# A nanobody on the strand surface of a T9SS C-terminal target domain

## The covered surface and the starting binder

The surface covered by this binder is built from strand residues and the loops beside them. Greasy side chains (valine, alanine, leucine, isoleucine and phenylalanine) lie among asparagines and several glutamates, so the patch is partly oily and partly negatively charged. It belongs to a T9SS C-terminal target domain-containing protein from the Bacteroidota/Chlorobiota group. Domains of this kind act as sorting signals for the type IX secretion system.

The binder is a nanobody, a single antibody domain that reaches its target mainly through three loops, CDR1, CDR2 and CDR3. Both chains are numbered sequentially from the first residue shown.

Target sequence: MDIVKPSAGDKPSDYSLNQNYPNPFNPTTTISYSIKSAGDVTLKVYDMLGTEVANLVNERQEAGNYSIEFNAAELPSGIYVYRLASGNFMETKKLVLLK

Starting binder sequence: QVQLQESGGGLVQPGGSLRLSCTASESLSRFNRLGWYRQISGKERELVARIYVYITKIDYSDSVKGRFTITRDNTKNTVYLQMNSLKRGDTAVYYCNAEPRPSSSDGDIWGQGTQVTVSS

Structures and outcomes alike come from computer prediction, not measurement, and real binding may differ.

In the starting model, binder CDR2 lies along the strand containing target E69, F70 and N71. Binder Y54 covers target A54, F70, E74 and L75, binder T56 pairs with E69, and binder K57 forms a salt bridge with E59. Binder CDR1 places S29 against E74 and N32 against N55. Binder CDR3 reaches E52, V53 and N55. Each variant below is compared with the parent, the best design at that point.

## From the E69 strand to V53

The first variant combines S29I, T56I, E99R and S103G. In the parent, binder S29 packs against target E74, T56 hydrogen-bonds to E69 through both backbone and side chain, and E99 and S103 each hydrogen-bond to N55. With S29I, T56I, E99R and S103G together, the predicted hold of the binder on the target loosens greatly, and the parent stays. The model gives no dependable placement for the new side chains. The changes remove several polar groups at once, which may contribute, but the variant cannot say which one matters.

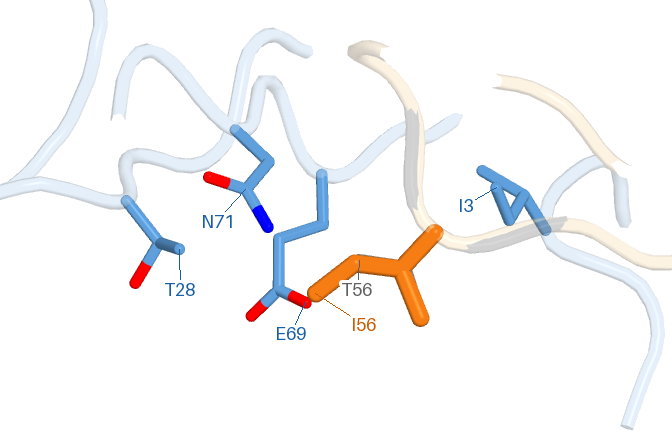
Close-up of T56I laid onto the earlier design's pose, with the old side chain gray, the new one orange and target residues I3, T28, E69 and N71 blue. Throughout, dashed lines are the polar contacts of just the one model drawn; some don't hold up in repeat predictions, and the text doesn't count them.

T56S tests the CDR2 position alone. Binder T56 packs on target E69 as well as hydrogen-bonding to it. Our calculations indicate that T56S disfavors complex formation with the target, and the parent is kept. No reliable pose shows what S56 touches. Serine keeps the hydroxyl but lacks threonine's methyl group, so lost packing is a plausible cause.

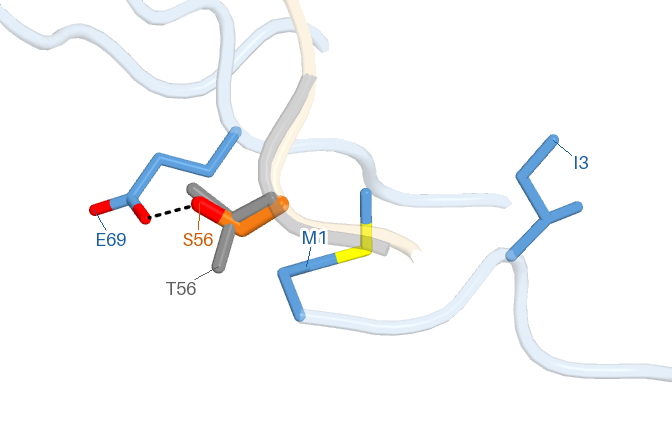
Close-up of T56S, with target residues M1, I3 and E69.

R101L moves to CDR3. The side chain of binder R101 hydrogen-bonds to the backbone of target V53 and also packs on that residue. Predicted binding strength for the R101L variant seems about level with the parent's, so the parent does not change. L101 packs on V53 and A54 but makes no hydrogen bond, while binder E99 loses its bond to N55 and P102 its packing on E52. Greasy contact probably offsets the lost polar contacts.

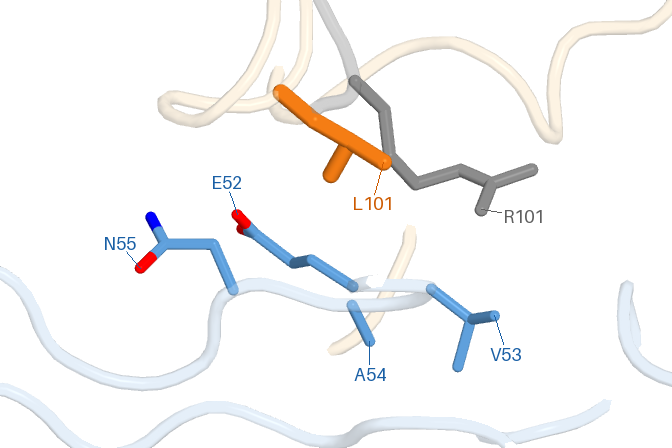
Close-up of R101L, with target residues E52, V53, A54 and N55.

S29W returns to CDR1, where the small side chain of binder S29 rests against target E74. On these predictions, I'd call S29W a clear loser for binding the target, and the parent carries on. W29 has no trustworthy position in the model. Tryptophan is far larger than serine, and its bulk may not fit this spot.

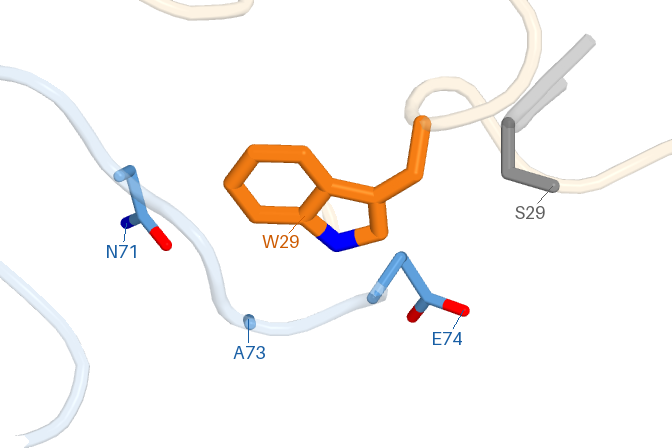
Close-up of S29W, with target residues N71, A73 and E74.

R101I revisits the CDR3 position that contacts target V53 through a backbone hydrogen bond and packing. The R101I variant is predicted to leave this binder better able to bind the target, and it becomes the parent. I101 packs on E52 and V53, and binder I55 now also packs on I68. Binder K57 loses its packing on I3, and E99 its bond to N55. A greasy side chain plausibly suits V53, although the contacts do not settle why isoleucine does better than leucine.

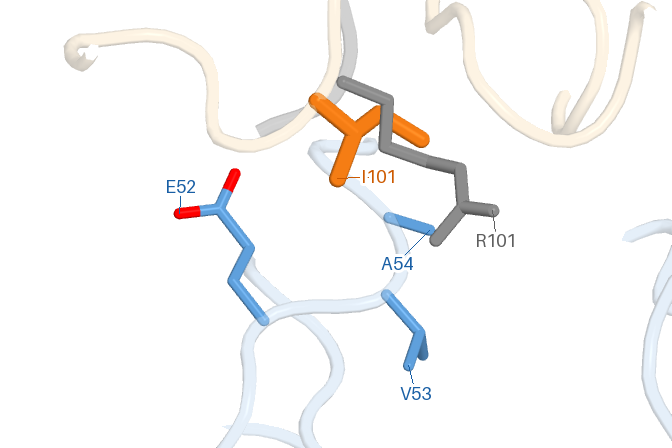
Close-up of R101I, with target residues E52, V53 and A54.

## Around N71, E52 and N55

V53I changes a CDR2 residue at the margin of the interface, where binder V53 only grazes target N71 and E74. With V53I, the predicted hold of the binder on the target is essentially unchanged, and the parent is retained. I53 brushes the same two residues. The side chain grows slightly and stays greasy, so a small effect is unsurprising.

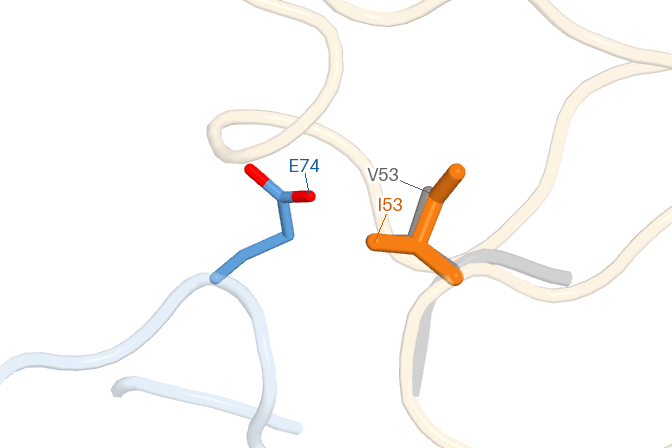
Close-up of V53I, with target residue E74.

S103G removes the side chain of a CDR3 residue that is well connected in the current parent. Binder S103 hydrogen-bonds to target E52 through its backbone and also to E52 and N55 through its side chain, and it packs on N55. Our calculations indicate that S103G strongly disfavors complex formation with the target, and the parent holds. G103 keeps no lasting target contact, and neighboring P102 loses its packing on E52. Glycine has no side chain and makes a loop more flexible, which may leave this part of CDR3 poorly held.

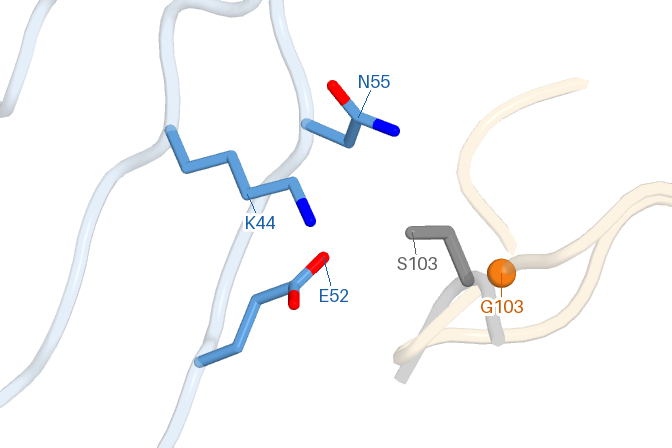
Close-up of S103G, with target residues K44, E52 and N55.

I101H replaces the isoleucine that packs on target E52 and V53. Predicted binding strength for the I101H variant seems far lower than for the parent, which remains in place. The modelled complex gives H101 no settled contacts. Histidine is more polar than isoleucine, and is probably a poorer partner for V53.

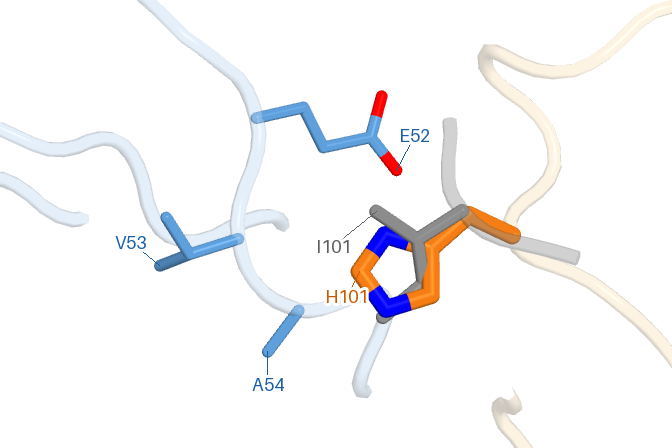
Close-up of I101H, with target residues E52, V53 and A54.

S103R puts a long, positively charged side chain where binder S103 bonds to target E52 and N55. On these predictions, I'd call S103R neutral for binding the target, and the parent is not replaced. R103 only skims N55 and N58, the serine's hydrogen bonds are gone, and P102 no longer packs on E52. The contacts alone do not explain why so much can be lost at so little cost.

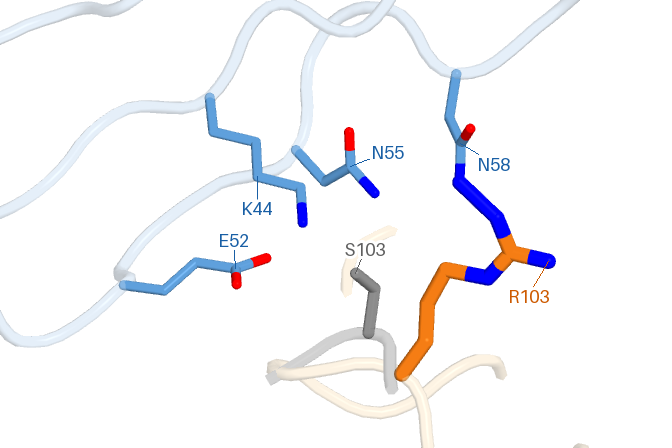
Close-up of S103R, with target residues K44, E52, N55 and N58.

The next variant joins N32D, Y54H, T56A and S103D. Binder N32 packs on target N55 and its side chain hydrogen-bonds to the backbone there. Y54 covers A54, F70, E74 and L75, with a backbone-to-backbone bond to N71. T56 bonds to E69, and S103 bonds to E52 and N55. The combined variant is predicted to leave this binder far less able to bind the target, and the parent persists. None of the four new residues has a dependable pose. Two of the changes add negative charge near a surface rich in glutamate, a possible source of repulsion, but the individual effects cannot be separated.

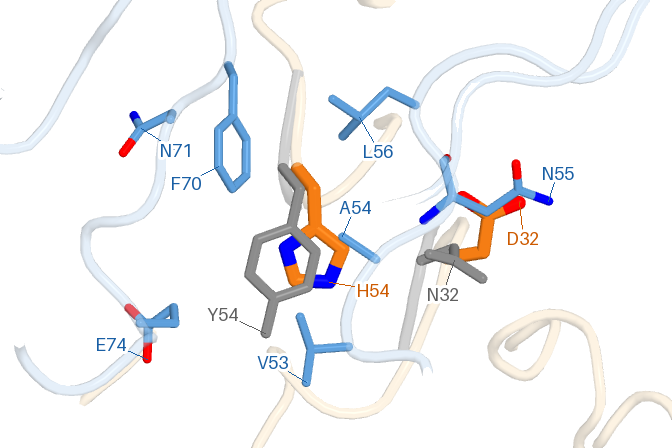
Close-up of Y54H and N32D laid onto the earlier design's pose, with target residues V53, A54, N55, L56, F70, N71 and E74.

S103L offers a greasy side chain at the same CDR3 position, again in place of the serine that contacts target E52 and N55. With S103L, the predicted hold of the binder on the target is about the same, and the parent stands. L103 lightly touches N55 and N58, and P102 again loses E52. As with arginine, the lost hydrogen bonds have no visible price. The site may tolerate different side chains provided that one is present.

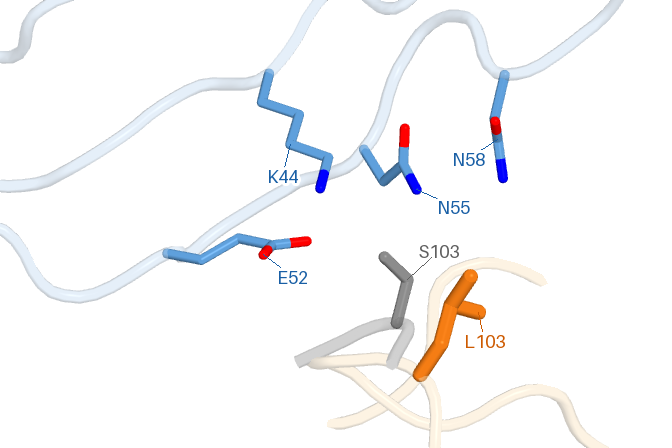
Close-up of S103L, with target residues K44, E52, N55 and N58.

## CDR2 over E59, F70 and E74

K57W replaces the lysine whose positive charge forms a salt bridge with target E59. Our calculations indicate that K57W strongly disfavors complex formation with the target, and the parent is unchanged. W57 is not placed reliably. Tryptophan carries no charge to answer E59, a likely part of the problem.

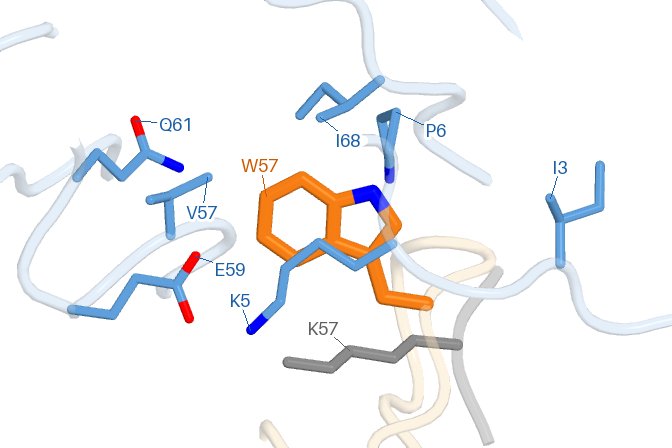
Close-up of K57W, with target residues I3, K5, P6, V57, E59, Q61 and I68.

Y54W exchanges one aromatic residue for a larger one. Binder Y54 packs on target A54, F70, E74 and L75, while its backbone bonds to that of N71. Predicted binding strength for the Y54W variant seems lower than for the parent, which is carried forward. W54 keeps all those contacts and adds L56 and A72. Binder K57 gains packing on I3, while I55 loses I68. The wider contact does not explain the decline; the larger ring system may simply fit less comfortably.

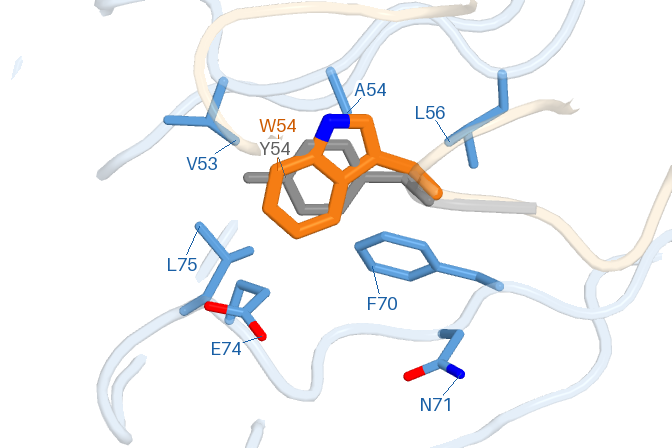
Close-up of Y54W, with target residues V53, A54, L56, F70, N71, E74 and L75.

Another combination brings V53I, Y54T, I58G and I101L. Binder V53 grazes target N71 and E74, Y54 covers the A54 and F70 area, I58 has no steady target contact, and I101 packs on E52 and V53. On these predictions, I'd call the combination a heavy loser for binding the target, and the parent survives intact. The new side chains have no firm positions. Losing tyrosine's aromatic ring over F70 may hurt, but this variant does not isolate that change.

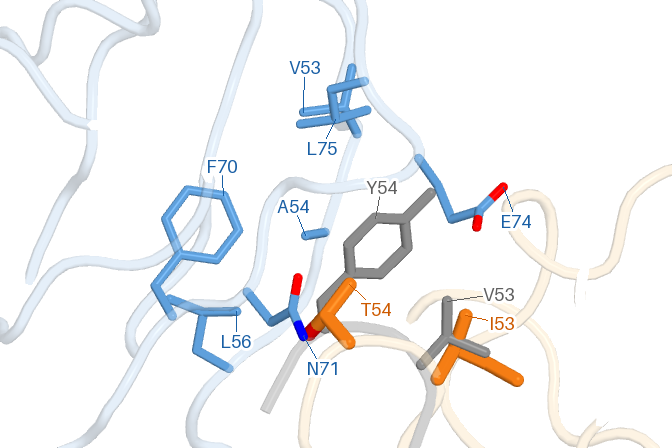
Close-up of Y54T and V53I laid onto the earlier design's pose, with target residues V53, A54, L56, F70, N71, E74 and L75.

## CDR2 beside L56 and the tip of CDR3

This variant joins I55V in CDR2 with P102R, S104Y and S105G in CDR3. Binder I55 packs on target L56 and I68, and P102 packs on E52, while S104 and S105 have no steady target contact. The combined variant is predicted to leave this binder better able to bind the target, and it becomes the parent. V55 still packs on L56 but no longer on I68. R102 sits near K44, a like charge that should not help. Y104 and G105 still make no lasting contact. The side chain of binder S103 now bonds to the backbone of E52, while its own backbone bond to E52 and its bond to N55 disappear. These contacts do not explain the gain, and no single change can claim it.

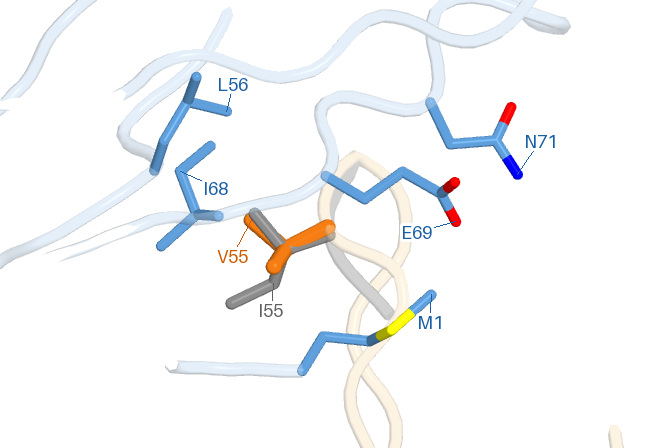
Close-up of I55V, with target residues M1, L56, I68, E69 and N71.

Y54R replaces the tyrosine that packs on target A54, F70, E74 and L75 with a long, charged side chain. With Y54R, the predicted hold of the binder on the target loosens severely, and the parent remains. The model finds no convincing pose for R54. Although E74 is nearby and oppositely charged, arginine lacks the aromatic ring that covers the greasy residues, which probably matters more.

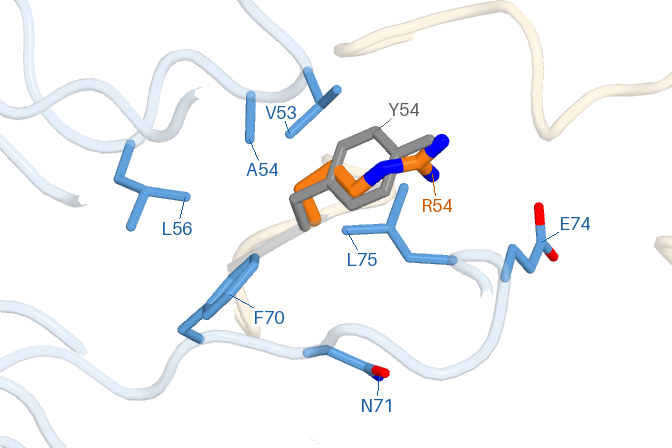
Close-up of Y54R, with target residues V53, A54, L56, F70, N71, E74 and L75.

K57N tests a smaller, uncharged residue at the lysine position. In this parent, binder K57 makes only light contact with target D2 and E59. Our calculations indicate that K57N strongly disfavors complex formation with the target, and the parent is left as it was. N57 packs on I3 and its side chain hydrogen-bonds to the backbone there, while binder Y52 also gains packing on I3. Those additions do not rescue the variant, perhaps because the positive charge near D2 and E59 is gone.

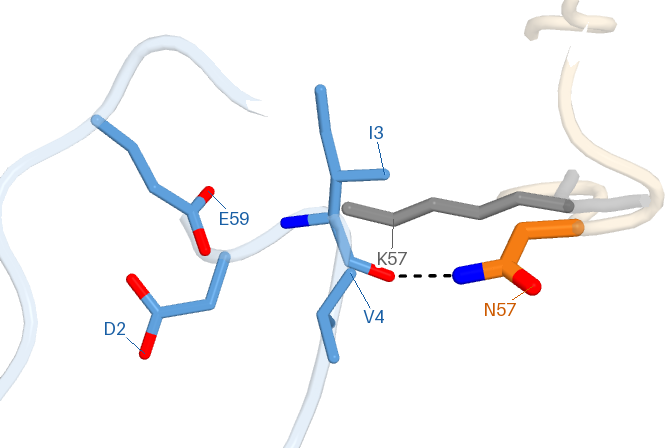
Close-up of K57N, with target residues D2, I3, V4 and E59.

Y52H alters a CDR2 residue with no steady target contact in the parent. Predicted binding strength for the Y52H variant seems higher than for the parent, and Y52H is carried forward. H52 makes no lasting target contact either. Elsewhere, the side chain of binder R33 gains a hydrogen bond to the backbone of target N55. That bond may contribute, but the contacts do not show how the change at position 52 brings it about.

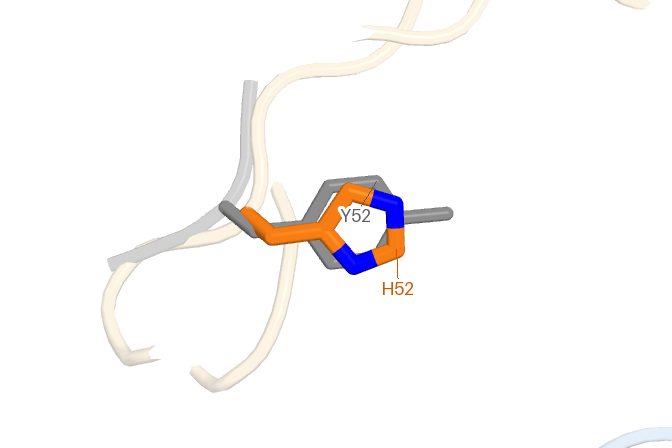
Close-up of Y52H, with no target residue close enough to be drawn.

V55W enlarges the CDR2 side chain that packs on target L56. On these predictions, I'd call V55W a decisive loser for binding the target, and the parent is kept. W55 packs on V4, L56, V57 and I68, and binder K57 gains packing on V4. More contact therefore accompanies a much worse prediction. Tryptophan may be too bulky here, even though its surroundings are greasy.

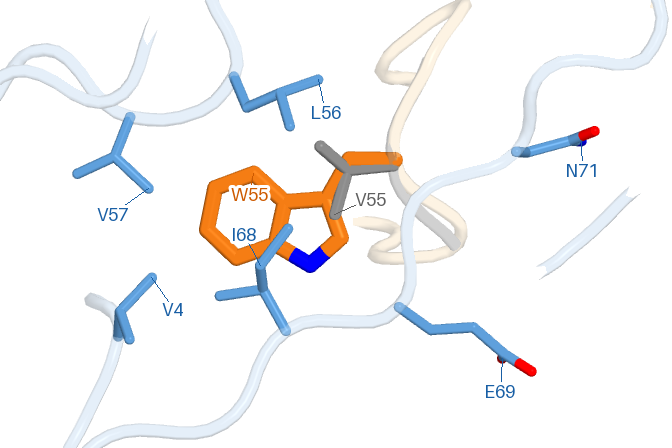
Close-up of V55W, with target residues V4, L56, V57, I68, E69 and N71.

## The final binder and what this target wants

The overall best design is the Y52H variant, which also carries R101I, I55V, P102R, S104Y and S105G. It is predicted to bind far better than the starting binder.

Final binder sequence: QVQLQESGGGLVQPGGSLRLSCTASESLSRFNRLGWYRQISGKERELVARIHVYVTKIDYSDSVKGRFTITRDNTKNTVYLQMNSLKRGDTAVYYCNAEPIRSYGDGDIWGQGTQVTVSS

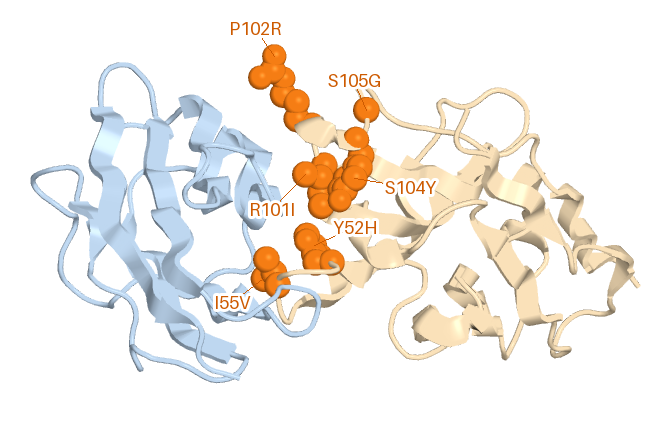
The whole final complex, with the target pale blue, the binder pale orange and the side chains that differ from the start shown as orange spheres.

The predictions favor a binder that covers the greasy patch while respecting its acidic surroundings. At the center, binder position 54 favors tyrosine over target A54, F70 and L75. Tryptophan is worse and arginine much worse, while histidine and threonine appear only in failed combinations. Next to it, position 56 favors threonine against E69: serine is worse, and isoleucine and alanine were never tested alone.

Position 57 favors lysine near D2 and E59. Both uncharged replacements fare far worse, even when asparagine finds new contacts. Position 55 favors a modest greasy side chain against L56, and tryptophan is best avoided. Valine entered as part of a group, so its merit relative to isoleucine is unresolved.

In CDR1, position 29 favors small serine beside E74 over tryptophan. N32 remains in the final design, bonded to the backbone of N55, but its only replacement, aspartate, came within a failed combination.

In CDR3, position 101 favors isoleucine against V53. Leucine performs about as well as the original arginine, and histidine is much worse. Position 103 accepts serine, arginine or leucine, but not glycine. The changes at 102, 104 and 105 are supported only as part of their group.

Position 53 accepts valine or isoleucine equally, and position 52 favors histidine over tyrosine without touching the target. The broader lesson is that added contact is not enough: tryptophan at 54 or 55 reaches more of the target, yet the predictions favor side chains whose size and charge suit their place.